# Minibinder mutants against primosomal replication protein N

Target, bacterial primosomal replication protein N: MPPEDKPGNLTQLSGRLLERGALRRTPAGIPVLEFLLAHVSTQVEADVERKVECEMACVAMGRPAQVLLAAKPGDGIRVAGFLAARSLKRRSPILHVNTVEFVEGTENGIQAEK

Starting binder, 88 residues: GVEFLDEGFLDPLWAAAKLWSYAEEALERVEREGREEEARRLRELMERMRRAFAEAMAAGPLGAAYTSERFVEAAEELKRLVKRILSE

Folding the sequences together gives this model.
């Protein structure tokens, strides 16, 4: 199993959907959807509890984008994917989402049952 | 605006989706305005881009690398025309 020699780039984040952009499609019809995820949590940093918050710019393509079409502002979601610069000129990170789960307690929450 | 087309996106799927959306908008505009030559040219470039994109999707990693160059050439030509039309 050779995955250990690849540089890591995995980011997971939970939050609420703030904004969902217009649906776009590639020439082959692959859906692409930009969205903004608002995160709030309590974390421990240097043994001190801290409330943290951020708004993360995200993009989803294919199946994750299709799933997000059912999302409404305020829905809780958990995403995972990788960070990359928005463009060659704009270097701030964008989260490219590979997986999306609606979290328990939302109208669109879907989770695997045990 | 169409200015974002010059940002040099790193993700080819994201870049292709944005360009395609603006190409569709440009085509709708020139068709509505009766600009037949520009409509024909847009359709030709969009079809070249669609074919190059489909080849990359079908060929897998090695084909994607090769088709990426063909896709980029078609996309750049389409991008220049779209920018001209939508900036009018």
């Amino acid at each position: 199993m050779p995955p250990e020699d690849k540089p890591g780039n995995l980011t997971q984040l939970s939050g609420r959907l703030l904004e969902r952009g217009a649906l776009r499609r590639t020439p082959a019809g692959i859906p692409v959807l930009e969205f903004l995820l608002a995160h709030v949590s309590t974390q421990v940093e240097a043994d001190v509890e801290r409330k943290v918050e951020c708004e993360m710019a995200c993009v989803a393509m294919g199946r994750p984008a299709q799933v997000l079409l059912a999302a409404k502002p305020g829905d809780g979601i958990r995403v995972a994917g990788f960070l990359a610069a928005r463009s060659l000129k704009r270097r701030s990170p964008i989260l490219h989402v590979n997986t999306v789960e609606f979290v328990e307690g939302t109208e669109n929450g879907i989770q695997a049952e045990k | 605006g169409v200015e974002f087309l010059d940002e040099g996106f790193l993700d080819p799927l994201w870049a292709a989706a944005k360009l395609w959306s603006y190409a569709e908008e440009a085509l709708e505009r020139v068709e509505r305005e009766g600009r037949e030559e520009e409509a024909r040219r847009l359709r030709e470039l969009m079809e070249r881009m669609r074919r190059a994109f489909a080849e990359a999707m079908a060929a897998g990693p090695l084909g994607a690398a090769y088709t990426s160059e063909r896709f980029v050439e078609a996309a750049e030509e389409l991008k220049r025309l779209v920018k001209r039309i939508l900036s009018e």

The site spanned a strand surface on the target, including Val32, Glu34, Val59, Met61 and His96, and two loops, at Pro27–Ala28 and Arg86–Arg91. The starting binder laid helix 2 on the strands, helix 3 against the Pro27 loop, and its N-terminal segment along the other loop. All structures and binding changes here came from a computational model, not from measurement.

Each mutant was made from, and compared with, the best design up to that point, called the working design.

## Helix 2 and the N-terminal segment

The binder bearing phenylalanine in place of Ser21 was predicted to engage the target far less tightly than the starting design. Serine had rested against target Arg24, and the mutant could not be placed with confidence. There may have been too little room for a ring.

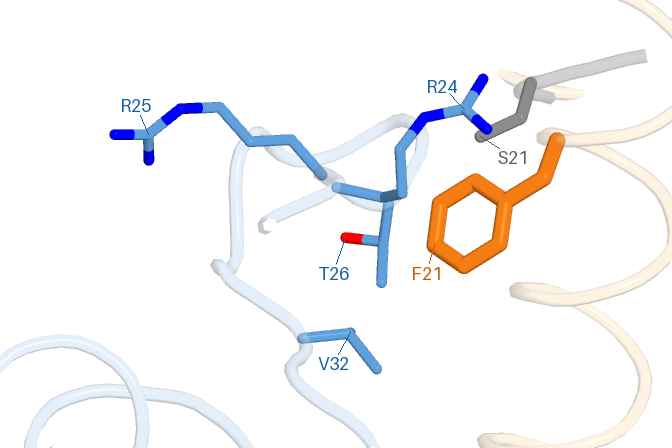
Phenylalanine (orange) in place of binder Ser21 (gray), with target Arg24, Arg25, Thr26 and Val32 (blue). In every panel, a dashed line is a polar contact in that particular model; the text counts only contacts that most of the models share.

Two mutations were made together: tryptophan in place of Asp6 and threonine in place of Glu7. The predicted outcome was a steep decline in binding. The backbone of Asp6 had hydrogen-bonded to target Lys89, and Glu7 had formed a salt bridge with target Arg90. Neither replacement held a steady contact, and binder Gly8 lost its backbone bond to target Leu88. Removing two acids beside a basic loop was a plausible cause.

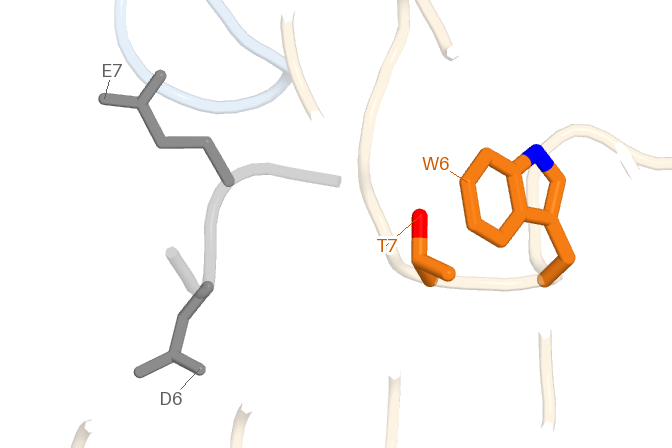
Tryptophan and threonine in place of binder Asp6 and Glu7, with the earlier binder laid onto the new pose.

Judged against the working design, histidine in place of Asp6 conferred greatly diminished predicted binding. No reliable bound arrangement emerged. Aspartate had reached target Lys89 through its backbone, so that contact alone did not explain the loss; its charge or its influence on local shape may have mattered.

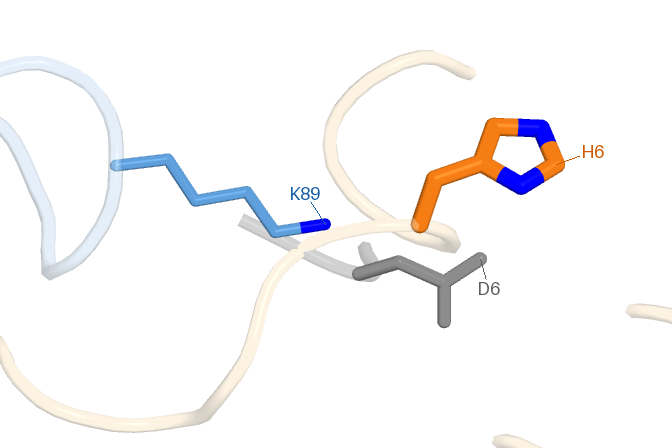
Histidine in place of binder Asp6, with target Lys89.

What isoleucine in place of Glu7 and glutamate in place of Ala17 did to modelled binding was weaken it severely. Glu7 had paired with target Arg90, and Ala17 had nestled against target Arg25, Thr26 and Val32. The mutant's position was uncertain. A larger, charged group probably suited the alanine's niche poorly, though the two effects were not separated.

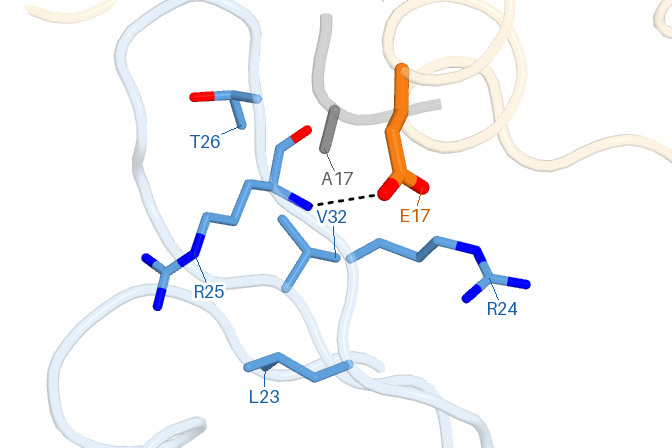
Glutamate in place of binder Ala17, with target Leu23, Arg24, Arg25, Thr26 and Val32.

The mutant with tyrosine in place of Leu10 was expected to associate less readily than the working design. Leucine had lain against target Ser87 and Leu88, which tyrosine only grazed. The loop seemed to suit a branched aliphatic group better than a long, polar-tipped ring.

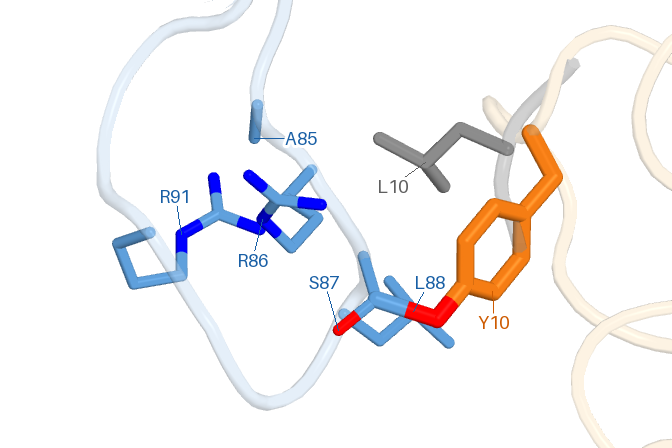
Tyrosine in place of binder Leu10, with target Ala85, Arg86, Ser87, Leu88 and Arg91.

The binder with isoleucine in place of Glu7 and arginine in place of Trp14 underperformed the working design in predicted binding. Isoleucine traded the salt bridge to target Arg90 for contact with Ser87. Tryptophan had hydrogen-bonded to target Glu34 and covered Val59, Met61, Ile94 and His96. Arginine formed a salt bridge with Glu34 but gave up the last three, suggesting that the new charge pair could not offset the combined losses. The starting binder remained the working design.

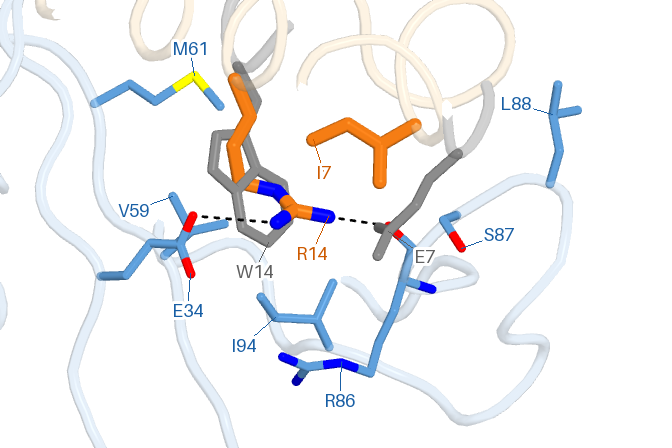
Isoleucine and arginine in place of binder Glu7 and Trp14, with target Glu34, Val59, Met61, Arg86 and Ser87.

## The Pro27 loop and the strand surface

The binder bearing glutamate in place of Phe53 was predicted to engage the target more tightly than the working design. Phenylalanine had leaned on target Thr26, Pro27 and Ala28. Glutamate still touched the latter two and added hydrogen bonds to Thr26 and the Ala28 backbone. Binder Leu13 and Leu62 also reached target Ile30, as though removing the ring let the helices settle closer. This mutation was carried forward.

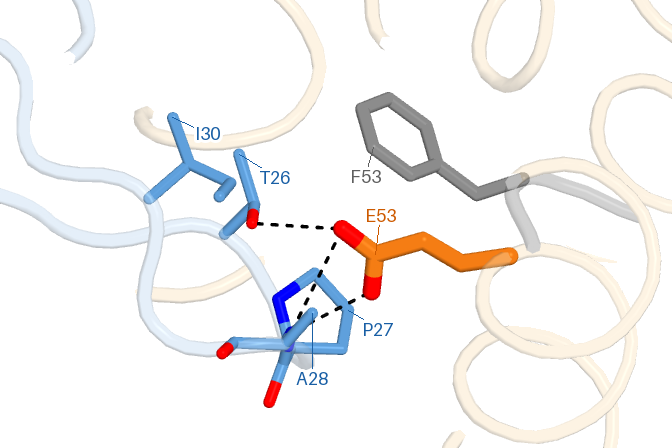
Glutamate in place of binder Phe53, with target Thr26, Pro27, Ala28 and Ile30.

The next mutation put leucine in place of Ala17, and computed binding declined sharply. Alanine had fitted against target Arg24, Arg25 and Val32, whereas the leucine mutant had no dependable placement. Together with the earlier glutamate mutant, this suggested a space too small for a long side chain, polar or not.

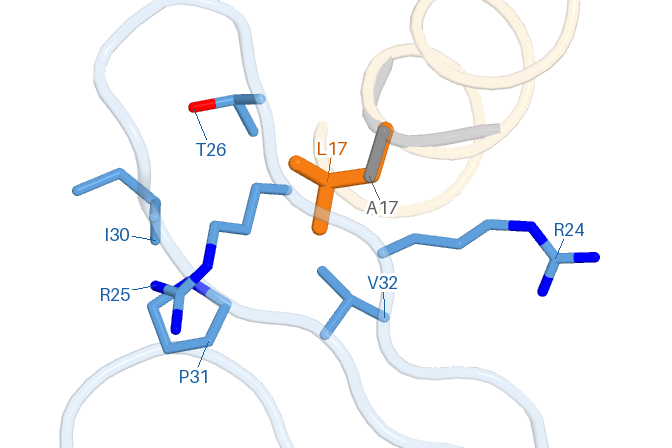
Leucine in place of binder Ala17, laid onto the earlier design's pose, with target Arg24, Arg25, Thr26 and Val32.

Judged against the working design, leucine in place of Trp14 conferred diminished predicted binding. The indole had spanned target Val32, Glu34, Val59, Met61, Ile94 and His96. Leucine met only Glu34 and could not hydrogen-bond to its side chain. In this design, the rest of the interface apparently could not compensate.

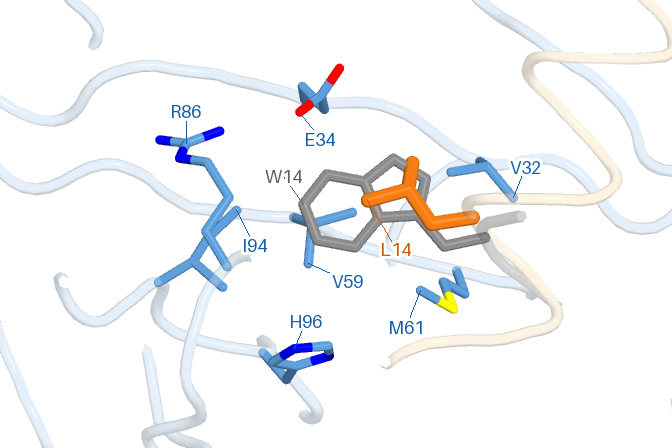
Leucine in place of binder Trp14, with target Val32, Glu34, Val59, Met61, Ile94 and His96.

The modelled effect of arginine in place of Trp14, with phenylalanine in place of Tyr66, was to weaken binding. Arginine again paired with target Glu34 while covering less of the strands. Tyr66 had hydrogen-bonded to target Thr26, and phenylalanine, lacking the hydroxyl, made no lasting contact. Either loss could have contributed.

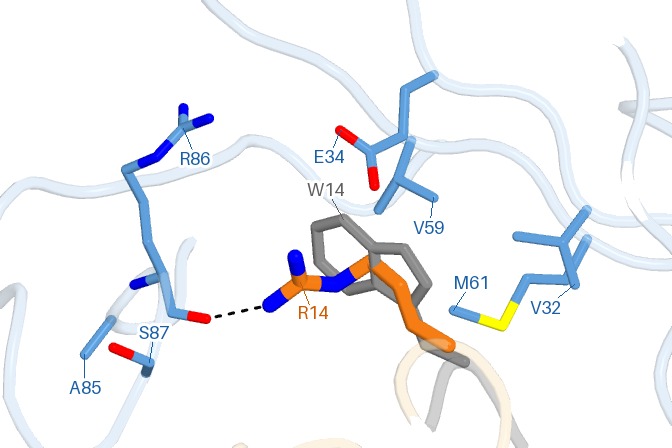
Arginine in place of binder Trp14, with target Val32, Glu34, Val59, Met61 and Arg86.

The mutant with leucine in place of Asp11 was predicted to associate less readily than the working design. Aspartate had touched target Met61 and His96, and leucine kept only Met61. The histidine may have preferred a polar neighbor.

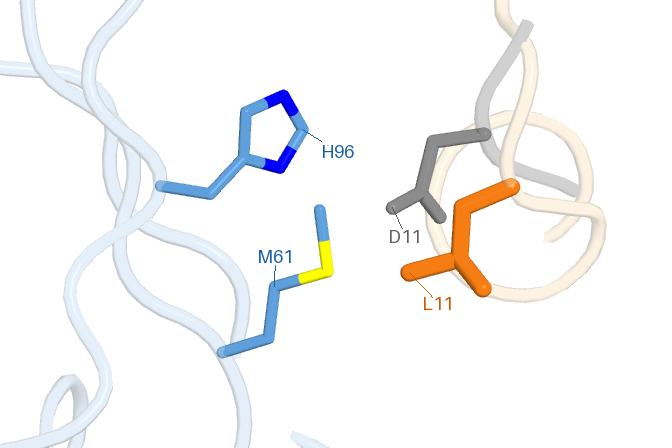
Leucine in place of binder Asp11, with target Met61 and His96.

## Around target Arg24, Thr26 and Glu34

The binder with glutamate in place of Phe4 was predicted to outbind the working design. Phenylalanine had made no consistent contact, whereas glutamate formed a salt bridge with target Arg24. Nearby, binder Glu7 gained a backbone hydrogen bond to target Lys89. Another acid plausibly complemented this basic site, and the mutation was kept.

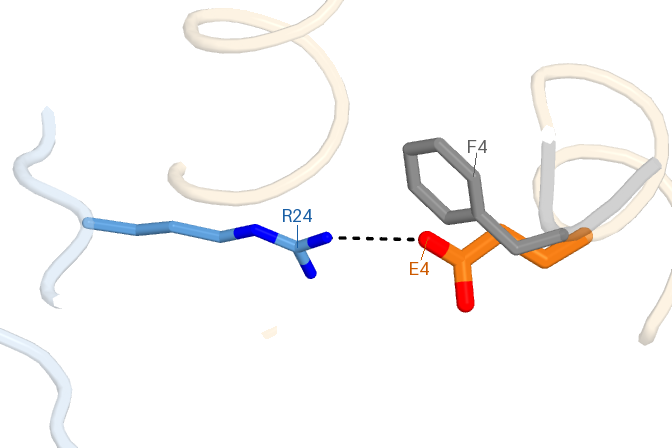
Glutamate in place of binder Phe4, with target Arg24.

The binder bearing isoleucine in place of Glu53 was expected to engage the target about as tightly as the working design. Isoleucine lost the hydrogen bonds to target Thr26 and Ala28 but still rested on Pro27 and Ala28, while binder Arg50 gained a bond to the Pro27 backbone. Glutamate's earlier advantage may therefore have owed something to fit as well as polarity. Glu53 stayed.

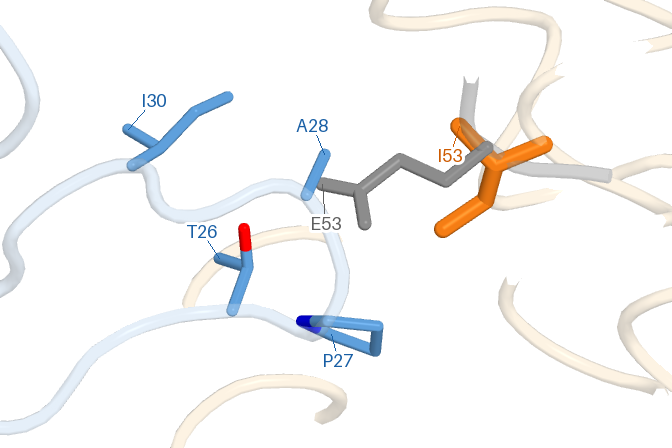
Isoleucine in place of binder Glu53, with target Thr26, Pro27, Ala28 and Ile30.

A double mutant followed, with tyrosine in place of Lys18 and alanine in place of Val82. The outcome for predicted binding was an improvement. Lysine had formed a salt bridge with target Glu34 but sat near the like charges of Arg24 and Arg86. Tyrosine lay against both Arg24 and Glu34 and hydrogen-bonded to each, presumably also relieving the repulsion.

Binder Glu7 gained a salt bridge with target Arg86 but lost backbone bonds to Leu88 and Lys89, and binder Glu4 lost its salt bridge. Binder position 82 had no stable target contact before or after, so tyrosine was the likelier contributor, although no mutant isolated it. Both mutations entered the working design.

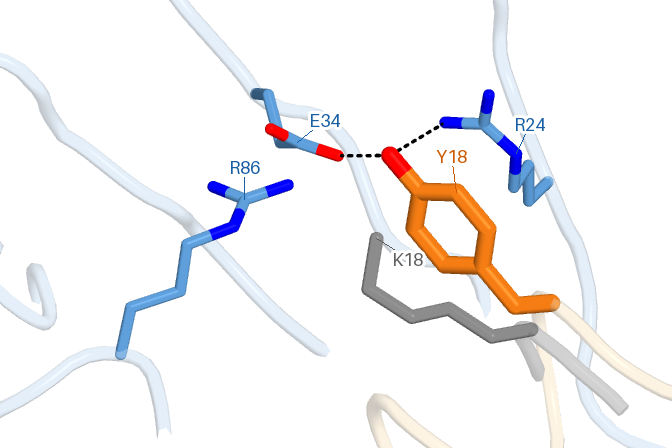
Tyrosine in place of binder Lys18, with target Arg24, Glu34 and Arg86.

Judged against this working design, leucine in place of Trp14 conferred essentially no change in predicted binding. Tryptophan's broad coverage and hydrogen bond gave way to glancing contact with target Val32, Glu34, Val59 and Met61. The contacts did not clearly explain why this was now tolerated. Binder Tyr18 holding target Glu34 may have helped, as may a regained backbone bond from binder Gly8 to target Leu88. Trp14 was retained.

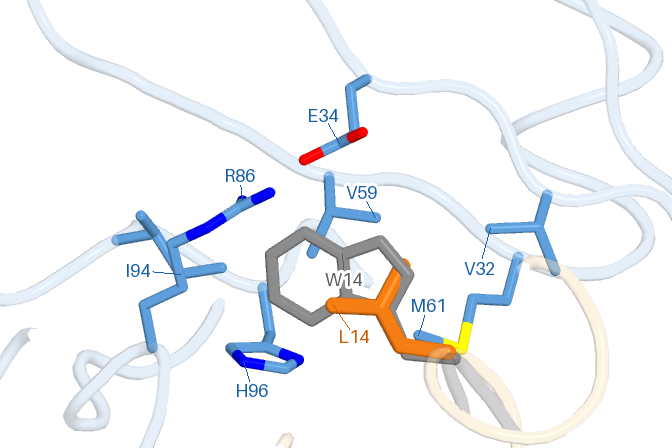
Leucine in place of binder Trp14, with target Val32, Glu34, Val59, Met61 and Arg86.

What tyrosine in place of Glu53 did to computed binding was weaken it greatly. Tyrosine still touched target Ala28 but lost the hydrogen bonds to it and to Thr26, and binder Leu13, Ala17 and Arg50 lost contacts nearby. Since isoleucine had managed without those bonds and phenylalanine had also trailed glutamate, aromatic bulk was the likelier problem. The mutation was not kept.

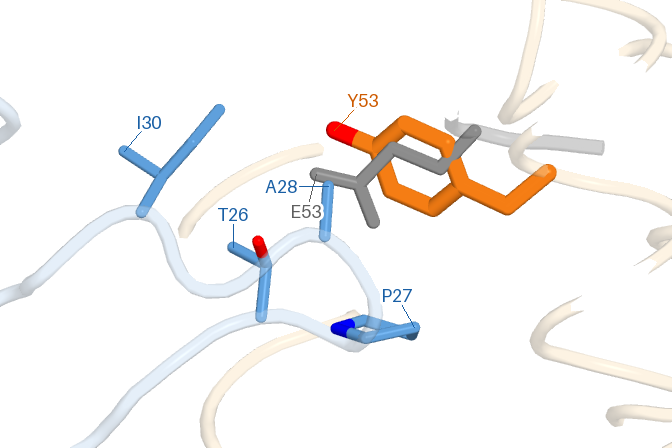
Tyrosine in place of binder Glu53, with target Thr26, Pro27, Ala28 and Ile30.

## The whole interface

The best design carried glutamate in place of both Phe4 and Phe53, tyrosine in place of Lys18, and alanine in place of Val82. It was predicted to bind far better than the start, and its interface was modelled with confidence.

Final binder: GVEELDEGFLDPLWAAAYLWSYAEEALERVEREGREEEARRLRELMERMRRAEAEAMAAGPLGAAYTSERFVEAAEELKRLAKRILSE

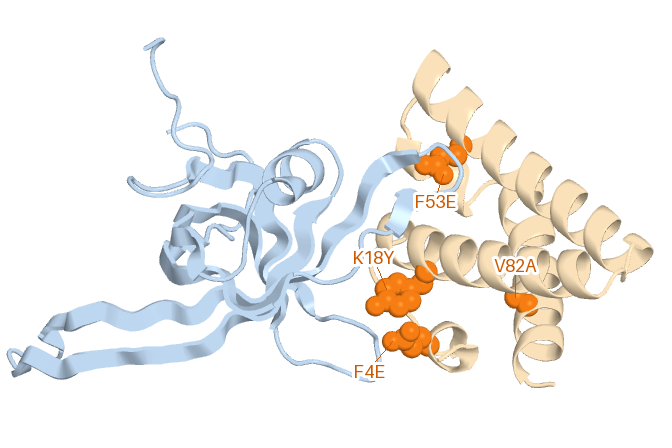
The final complex, with the target pale blue, the binder pale orange, and side chains that differ from the start as orange spheres.

On the target's strands, the predictions favored binder Trp14 for broad coverage and a neutral hydrogen-bonding residue, Tyr18, between target Arg24 and Glu34. Leucine matched Trp14 only in the later design containing Tyr18. Toward the basic loop and the adjoining strands, they favored binder acids at positions 4, 6, 11 and probably 7, with leucine at 10. At the target's Pro27 loop, glutamate or isoleucine served at binder position 53. They disfavored larger side chains at binder positions 17 and 21, aromatic rings at 10 and 53, and, on evidence from double mutants only, positive charge at 14 and 18.